# Nanobody mutations against an IS200-like transposase domain

The target is a transposase IS200-like domain-containing protein from Planctomycetota.

Target sequence: MNDEPLAYFITFTVYGTFLQGDARWWRSRNEGSRPPQPFLEQWHRDRLNHDVVLLDDEQRSVVEAEIQRLCEFRGWELWKANPRSNHVHVVVTATGYNGAKVRDQIKANCTRVIRERWPSFIDRPVWTAGGDWQCVNTEEELEQLIQYAGEAQDRKDRDVG

Starting nanobody, numbered sequentially along the chain: QVQLQESGGGLVQPGGSLRLSCAASGTSKSLNFMGWYRQAPGKERELVASITGAGFLDYAESVEGRFTISRDNVKNTLYLQMNSLKPEDTAMYYCRDIRSGSWGQGTQVTVSS

A model of the two together, with the target as the first chain:
């Protein structure tokens, strides 16, 4: 049975940053179609146990390099990795792995390299728990999602002024 | 086949507000990954704001804090609330279904004193 997607589109966020404007983040992990819950957003914010620490440019480069290294090590085809200050998008083909496992391995290895270089992260989370992954099942979708991930990175660099 | 229809553009003074709407029809389940793009004369089309299927919001730095993307899943409609408009926001604004690459026809926003 050949049920493998062409790729996964993965998104994970810096700890504490996925709250603004999106009460449905919690529902996506549970595949819910429930209405948005703005009260839940406030509840989540009130329960953060650690400060939000965004990624600086060096940390973003370290994360990008580690994602590339991991994909080469696993034999996964990396189409795009775009770490920004508050989130990361990854487009990757990982035959034989489910999307949640790919997401979790990427997050775990990125956490390791961040903590190795910035020890202030050793006793705190780097990423929000969980994150999103979606199957990419057509070449048209794959091309569009690669472009989308690249546009975000390029546009941020252009908007510095 | 998704079809996208933008509305809400127009002429507004600097500092004013507009709300763009994008009604989606057709295979709407794949439309939860949506974006607003804009193209000023002589410039390339650029991403303004997007919302993923999981609801992550992304904004261009030039509009962050002034624009808000939102989605009404009951009406299958994407919105862009644009506040504190500036002349450099003048552009044709396009709704896009990011997963399919489909575009709407665009709606003109003109900000002039």
């Amino acid at each position: 049975m050949n049920d493998e997607p062409l790729a996964y589109f993965i998104t994970f966020t810096v700890y504490g940053t996925f709250l603004q404007g999106d009460a449905r983040w919690w529902r996506s992990r549970n595949e819910g179609s429930r209405p948005p819950q703005p009260f839940l957003e406030q509840w989540h914010r009130d329960r953060l146990n650690h400060d939000v620490v965004l990624l600086d440019d060096e940390q973003r480069s370290v994360v990008e390099a580690e994602i590339q290294r991991l994909c080469e090590f696993r034999g996964w085809e990396l189409w795009k990795a775009n770490p920004r200050s508050n989130h990361v998008h990854v487009v990757v083909t990982a035959t034989g792995y489910n999307g949640a496992k790919v997401r979790d391995q990427i997050k775990a290895n990125c956490t390791r390299v961040i903590r190795e270089r910035w020890p202030s992260f050793i006793d705190r989370p780097v990423w929000t728990a969980g994150g999103d992954w979606q199957c990419v099942n057509t070449e048209e979708e794959l091309e569009q999602l690669i472009q989308y991930a690249g546009e975000a990175q390029d546009r941020k660099d252009r908007d510095v002024g | 086949q998704v079809q996208l229809q933008e509305s809400g553009g127009g002429l507004v003074q600097p500092g004013g507000s507009l709300r763009l709407s994008c009604a989606a029809s057709g295979t709407s389940k794949s439309l939860n990954f949506m974006g607003w793009y804009r193209q000023a004369p002589g410039k390339e089309r650029e991403l303004v704001a997007s919302i993923t299927g999981a609801g992550f919001l992304d904004y261009a730095e030039s509009v962050e804090g002034r624009f808000t993307i939102s989605r009404d899943n009951v009406k299958n409609t994407l919105y862009l609330q644009m506040n504190s408009l500036k002349p450099e926001d003048t552009a044709m604004y396009y709704c896009r279904d990011i997963r399919s690459g489909s575009w709407g026809q665009g709606t003109q926003v003109t900000v002039s004193s």

The structures and effects described here were predicted by a model, and no binding was measured.

## Mutant 1

Together, p.Ser28Ile, p.Ala54Lys and p.Ser100Thr were predicted to weaken binding greatly compared with the starting design. Binder Ala54 in CDR2 had packed against target Asp132, while Ser28 in CDR1 had no lasting contact and Ser100 in CDR3 only grazed target Gln144. The mutant could not be placed reliably. A long lysine may have crowded the site, but no mutation was isolated.

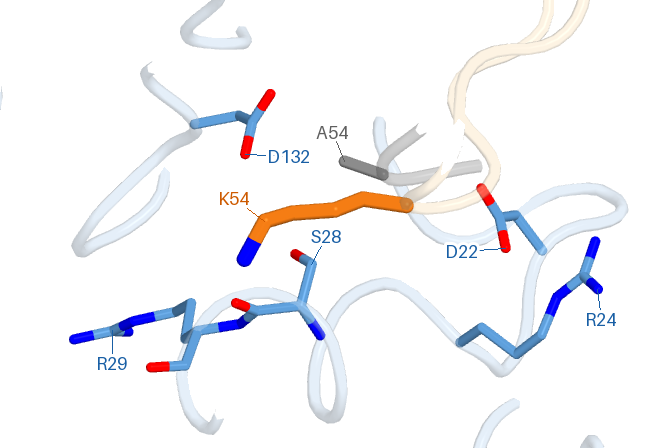
Binder p.Ala54Lys overlaid on the earlier pose near target Arg24, Arg29 and Asp132, with the old side chain gray, the new one orange and target residues blue. In every panel, a dashed line is a polar contact in that particular model; the text goes by what most predictions agree on, which may be fewer bonds.

## Mutant 2

The mutation p.Arg99Asn may render the binder far less potent at binding than the running best, according to the prediction. In CDR3, Arg99 had formed a salt bridge with target Glu141 and hydrogen bonds to Gln134 and the Cys135 backbone. Short, neutral asparagine presumably could not span these partners, and no dependable pose emerged.

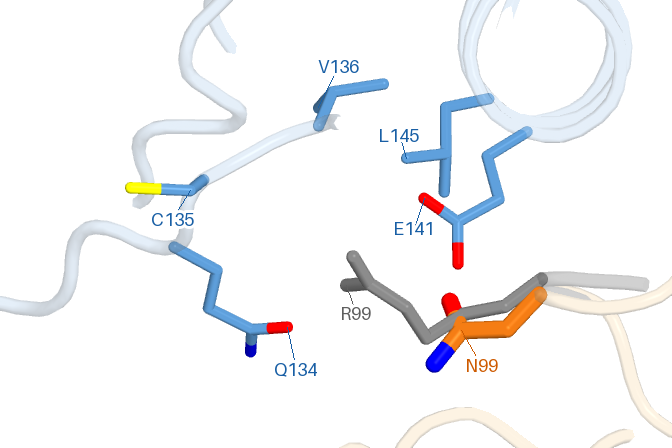
Binder p.Arg99Asn overlaid on the earlier pose near target Gln134, Cys135 and Glu141.

## Mutant 3

Compared with the running best, p.Ser50Trp produced much looser predicted binding. Ser50 in CDR2 had rested against the target's helical Tyr148 and hydrogen-bonded to it. With tryptophan the model settled on no clear complex, which suggested too little room for an indole ring.

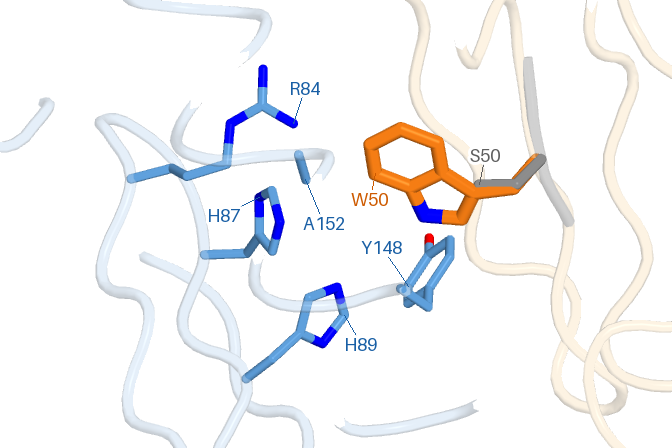
Binder p.Ser50Trp overlaid on the earlier pose near target His87, His89 and Tyr148.

## Mutant 4

The computed effect of p.Tyr59Glu, p.Ser100Asp and p.Gly101Asp on binding was about neutral. Binder position 59 in CDR2 traded a glancing contact with target Arg84 for one with Gln153. In CDR3, position 100 lost its faint touch on target Gln144, while Asp101 packed against that residue. These peripheral positions apparently tolerated acidic side chains.

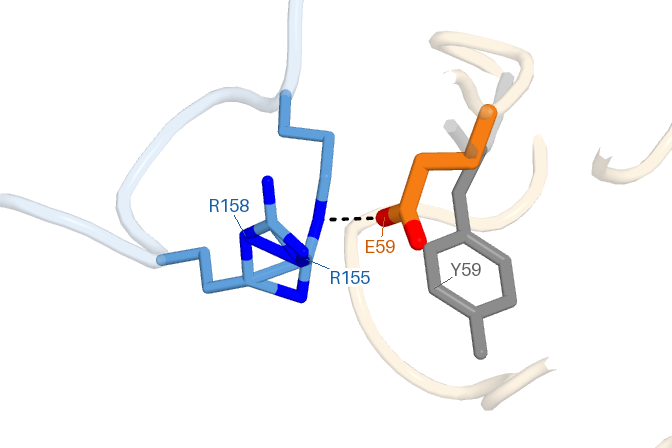
Binder p.Tyr59Glu near target Arg155 and Arg158.

## Mutant 5

Relative to the running best, p.Phe33Ala, p.Phe56His and p.Ser100Tyr seemed to strongly disfavor the modelled complex. Binder Phe33 in CDR1 had packed against target Phe9, Leu145 and Tyr148, and Phe56 in CDR2 against Thr13, Phe18, His87 and His89. Ser100 had been marginal. No trustworthy pose remained, plausibly because two hydrophobic anchors were diminished at once, although the added tyrosine may have contributed.

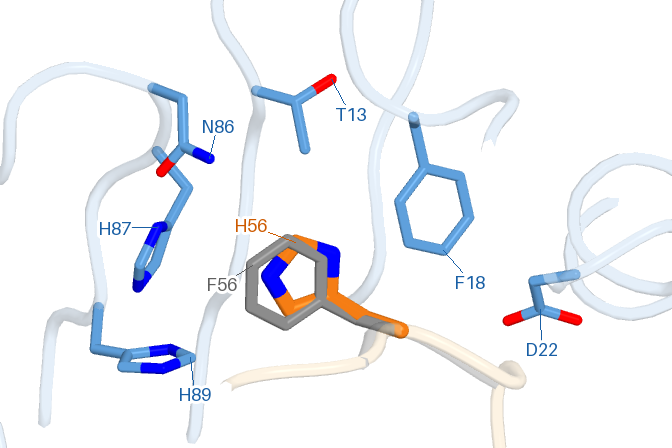
Binder p.Phe56His overlaid on the earlier pose near target Thr13, Phe18, His87 and His89.

## Mutant 6

What p.Ser50Ala did to predicted binding was strengthen it. Alanine gave up the hydrogen bond to target Tyr148 but kept the packing. The pose shifted, binder Asp58 gained a hydrogen bond to Tyr148, and binder Phe33 reached target Gln134. Small size thus seemed to matter more than a hydroxyl at position 50. This mutant became the running best.

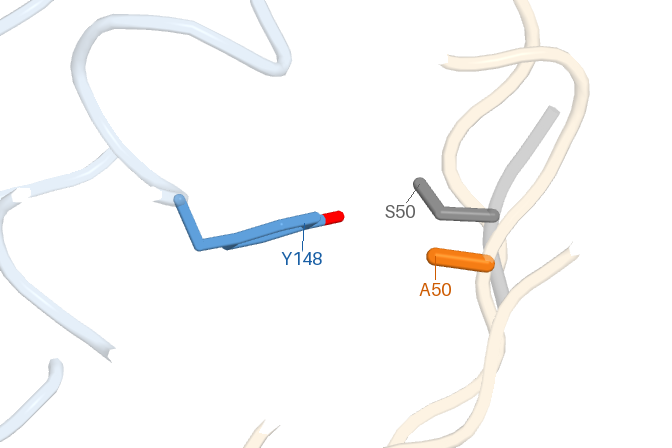
Binder p.Ser50Ala beside target Tyr148.

## Mutant 7

The model suggested that p.Ala50Ser, p.Ala54Gly and p.Arg99Lys may render the binder less potent than the running best. Ser50 regained its hydrogen bond to target Tyr148 as binder Asp58 lost its own, and position 54 made only light contacts before and after. Lys99 kept the bond to the target Cys135 backbone and packed against Leu145, but lacked the Glu141 salt bridge. Either lost interaction could have mattered.

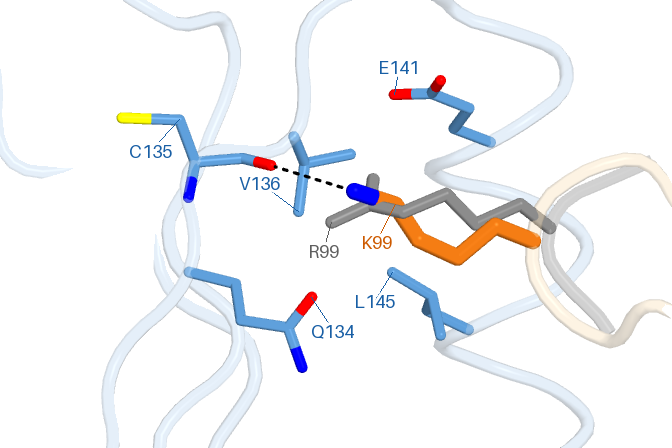
Binder p.Arg99Lys near target Cys135, Glu141 and Leu145.

## Mutant 8

On its own, p.Ala54Lys produced far looser predicted binding than the running best. Ala54 had brushed target Trp26, Arg27, Asp132 and Gln134, and lysine left the complex without a reliable pose. Its bulk, or repulsion from nearby target arginines, may have outweighed any attraction to Asp132. This mutation could also have accounted for mutant 1.

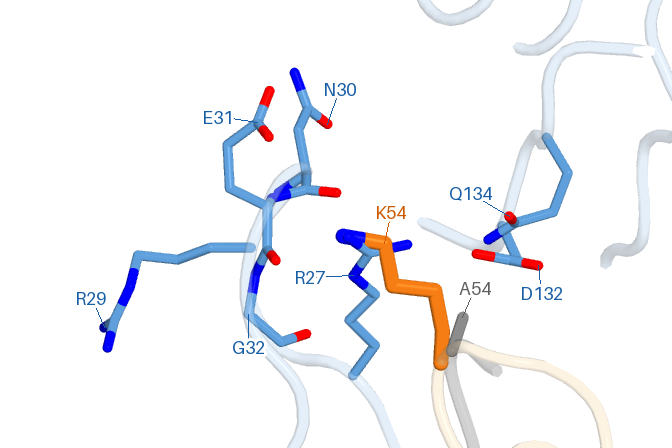
Binder p.Ala54Lys overlaid on the earlier pose near target Arg27, Arg29, Asp132 and Gln134.

## Mutant 9

The predicted effect of p.Phe33Ile, p.Ile51Gln and p.Arg96Lys was favorable. Binder Ile33 kept the packing against target Phe9 but let go of Gln134 and Leu145. Gln51 in CDR2 grazed target Arg24, where isoleucine had made no stable contact, and Lys96 in CDR3 preserved the hydrogen bond to target Gln144.

Elsewhere, framework residues Tyr37 and Leu47 gained packing against target Glu151, and binder Arg99 against Leu145. The smaller side chains may have let the surfaces settle together, though their contributions were not separated. All three mutations were carried into the new running best.

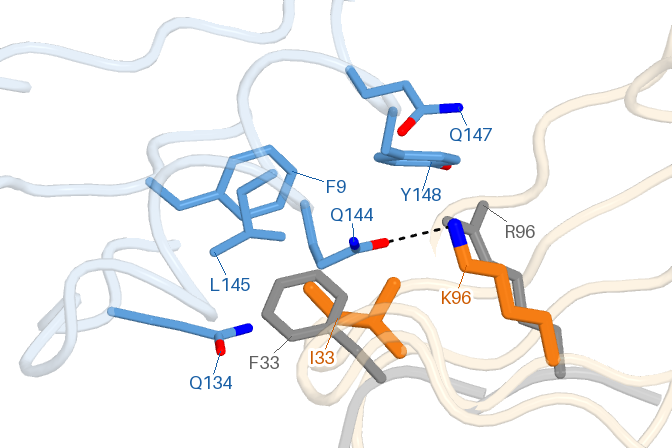
Binder p.Phe33Ile and p.Arg96Lys near target Phe9, Gln144, Leu145 and Tyr148.

## Mutant 10

Relative to the running best, p.Gly55Ser, p.Leu57Phe and p.Arg99Ser seemed to disfavor complex formation in the model. In CDR2, Ser55 firmed up a light contact with target Trp25, and Phe57 added target Ser28 to the existing Arg24 contact. Ser99, however, lost arginine's salt bridge and hydrogen bonds.

The pose shifted, with some new packing, but hydrogen bonds from binder Asn32 to target Gln134 and from binder Tyr37 to target Glu151 disappeared. The added loop contacts apparently did not make up for these losses.

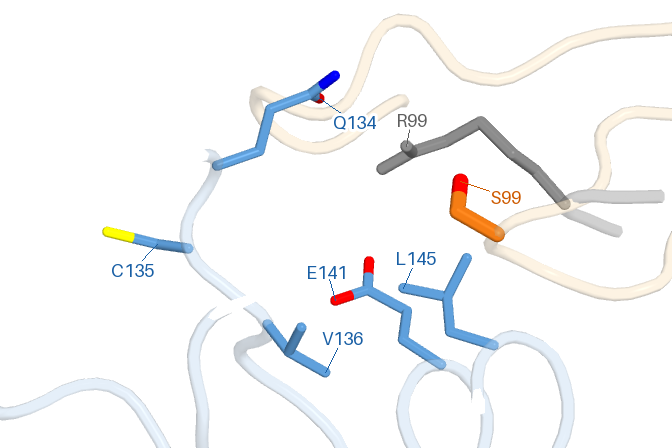
Binder p.Arg99Ser near target Gln134, Cys135 and Glu141.

## Mutant 11

What p.Ala50Ser, p.Ala54Gly and p.Asp58Glu did to computed binding was strengthen it. In CDR2, Glu58 kept aspartate's hydrogen bonds to target His87 and His89 and also packed against both, while Ser50 took over the hydrogen bond to target Tyr148. Gly54 loosened the contact with target Asp132. Binder Ile33 and Tyr59 gained packing against target Tyr148 and Arg155, respectively, and binder Phe56 lost target Thr11.

The mutations at 50 and 54 had also appeared in the weaker mutant 7. That hinted at a benefit from glutamate's longer reach, but the background and residue 99 differed too. All three mutations entered the running best.

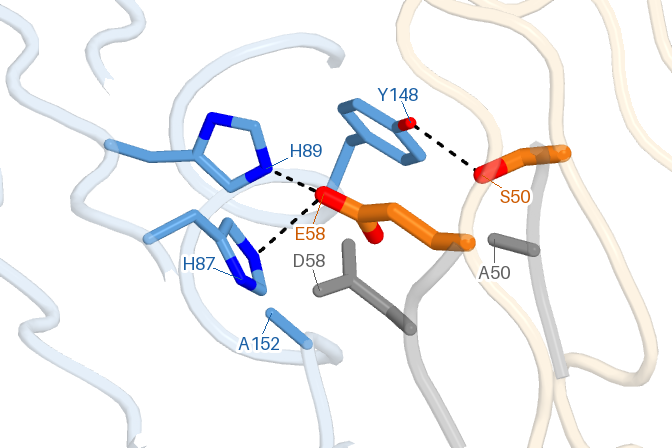
Binder p.Asp58Glu and p.Ala50Ser near target His87, His89 and Tyr148.

## Mutant 12

By prediction, p.Ile33Val, p.Gly53Tyr and p.Ile98Leu may render the binder far less potent than the running best. Binder Ile33 had packed against target Phe9 and Tyr148, and Ile98 in CDR3 against Tyr148. Gly53 in CDR2 had skimmed target Asp132 and Gln134. No credible pose was found. Tyrosine may have been too large, or the two subtler changes may have spoiled the fit around Tyr148.

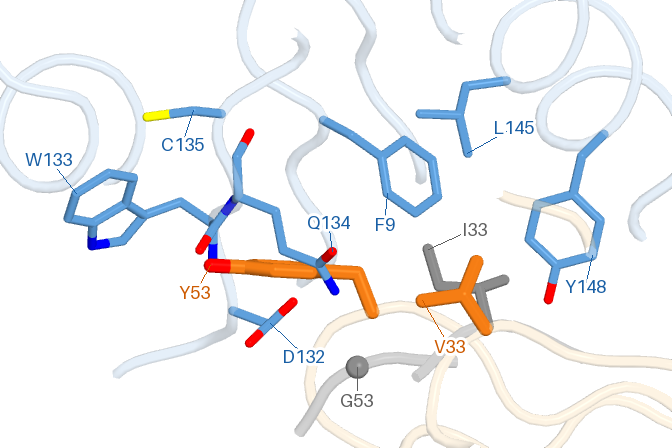
Binder p.Gly53Tyr and p.Ile33Val overlaid on the earlier pose near target Phe9, Asp132, Gln134 and Tyr148.

## Mutant 13

Compared with the running best, p.Lys29Val, p.Arg99Lys and p.Ser100Glu produced roughly equivalent predicted binding. Position 29 in CDR1 made no lasting contact either way. Lys99 kept the hydrogen bonds to target Gln134 and Cys135 but lost the Glu141 salt bridge, and binder Glu100 brought a like charge near Glu141. Binder Glu61 gained packing against target Lys156, while binder Asn32 and Tyr59 lost contacts. The contacts did not fully explain the unchanged outcome, but lysine could evidently serve at 99 here.

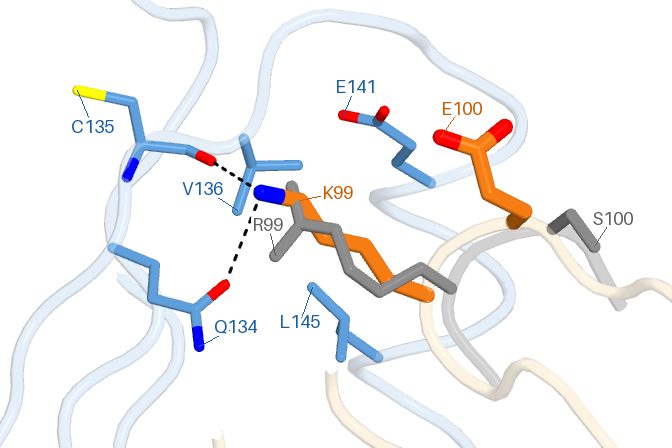
Binder p.Arg99Lys and p.Ser100Glu near target Gln134, Cys135 and Glu141.

## Mutant 14

The modelled effect of p.Leu31Arg, p.Gly53Ser and p.Arg99Lys was strongly detrimental. Position 31 in CDR1, previously without a stable partner, formed a salt bridge with target Asp132, while Ser53 lost glycine's light contacts. Lys99 kept the bond to target Cys135 but neither the Gln134 bond nor the Glu141 salt bridge.

The pose shifted, binder Asn32 lost its hydrogen bond to target Gln134, and binder Tyr37 and Leu47 stopped packing against target Glu151. Since lysine was tolerated in mutant 13, the changes at 31 or 53 probably contributed.

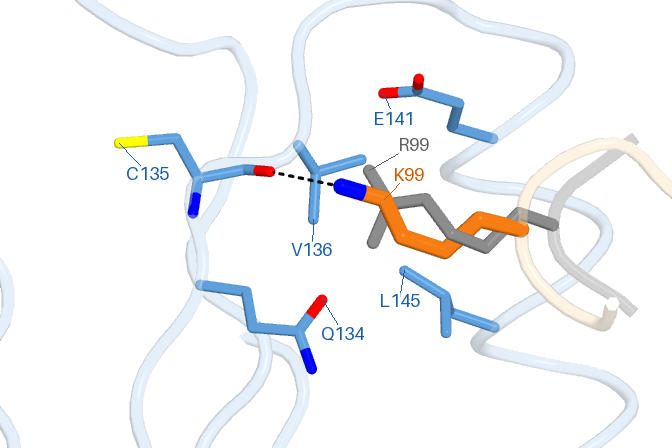
Binder p.Arg99Lys near target Gln134, Cys135 and Glu141.

## Mutant 15

Relative to the running best, p.Gly101Arg seemed to strongly disfavor the predicted complex. Binder Gly101 had only brushed target Gln144, yet arginine left no well-defined pose. The contacts did not explain this. As aspartate was tolerated in mutant 4, arginine's length or charge may have disturbed CDR3.

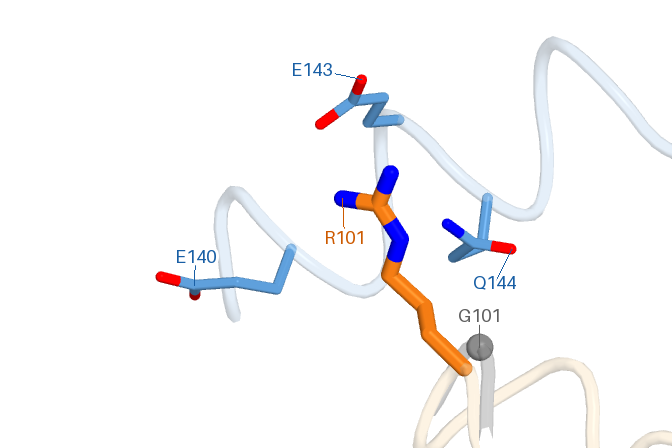
Binder p.Gly101Arg overlaid on the earlier pose near target Glu140, Glu143 and Gln144.

## The final design and the target's preferences

The overall best was mutant 11, with a confidently modelled interface and far better predicted binding than the start. It carried p.Phe33Ile, p.Ile51Gln, p.Ala54Gly, p.Asp58Glu and p.Arg96Lys, and position 50 had returned to serine.

Final sequence: QVQLQESGGGLVQPGGSLRLSCAASGTSKSLNIMGWYRQAPGKERELVASQTGGGFLEYAESVEGRFTISRDNVKNTLYLQMNSLKPEDTAMYYCKDIRSGSWGQGTQVTVSS

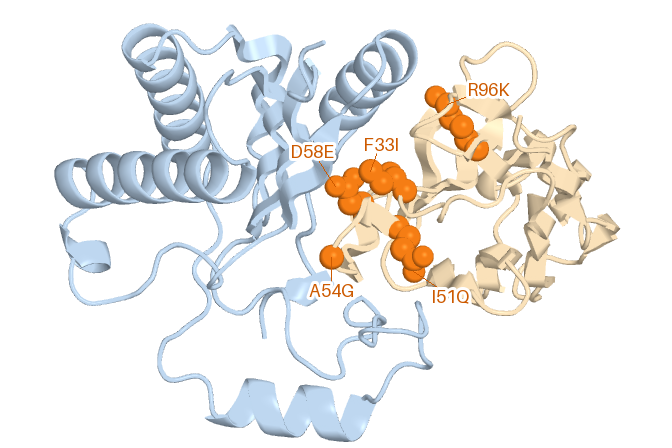
The final complex, with the target pale blue, the binder pale orange and side chains that differ from the start as orange spheres.

The predictions favored surrounding target Tyr148 with hydrophobic binder residues at 33, 47 and 98 and a small serine or alanine at 50. At target His87, they favored aromatic Phe56 alongside an acidic residue at 58, with glutamate in the best design. Position 99 called for a long, positive side chain reaching target Gln134, Cys135 and Glu141; arginine made the fullest set of contacts, and lysine sometimes sufficed. Binder Asn32, Tyr37 and Lys96 added hydrogen bonds to target Gln134, Glu151 and Gln144, respectively, while framework Glu61 and Glu64 paired with target Lys156 and Arg155.

The predictions argued most directly against tryptophan at binder position 50, lysine at 54, asparagine at 99 and arginine at 101. Less certainly, since other mutations came along, they favored keeping Gly53 and substantial hydrophobic side chains at 33 and 56.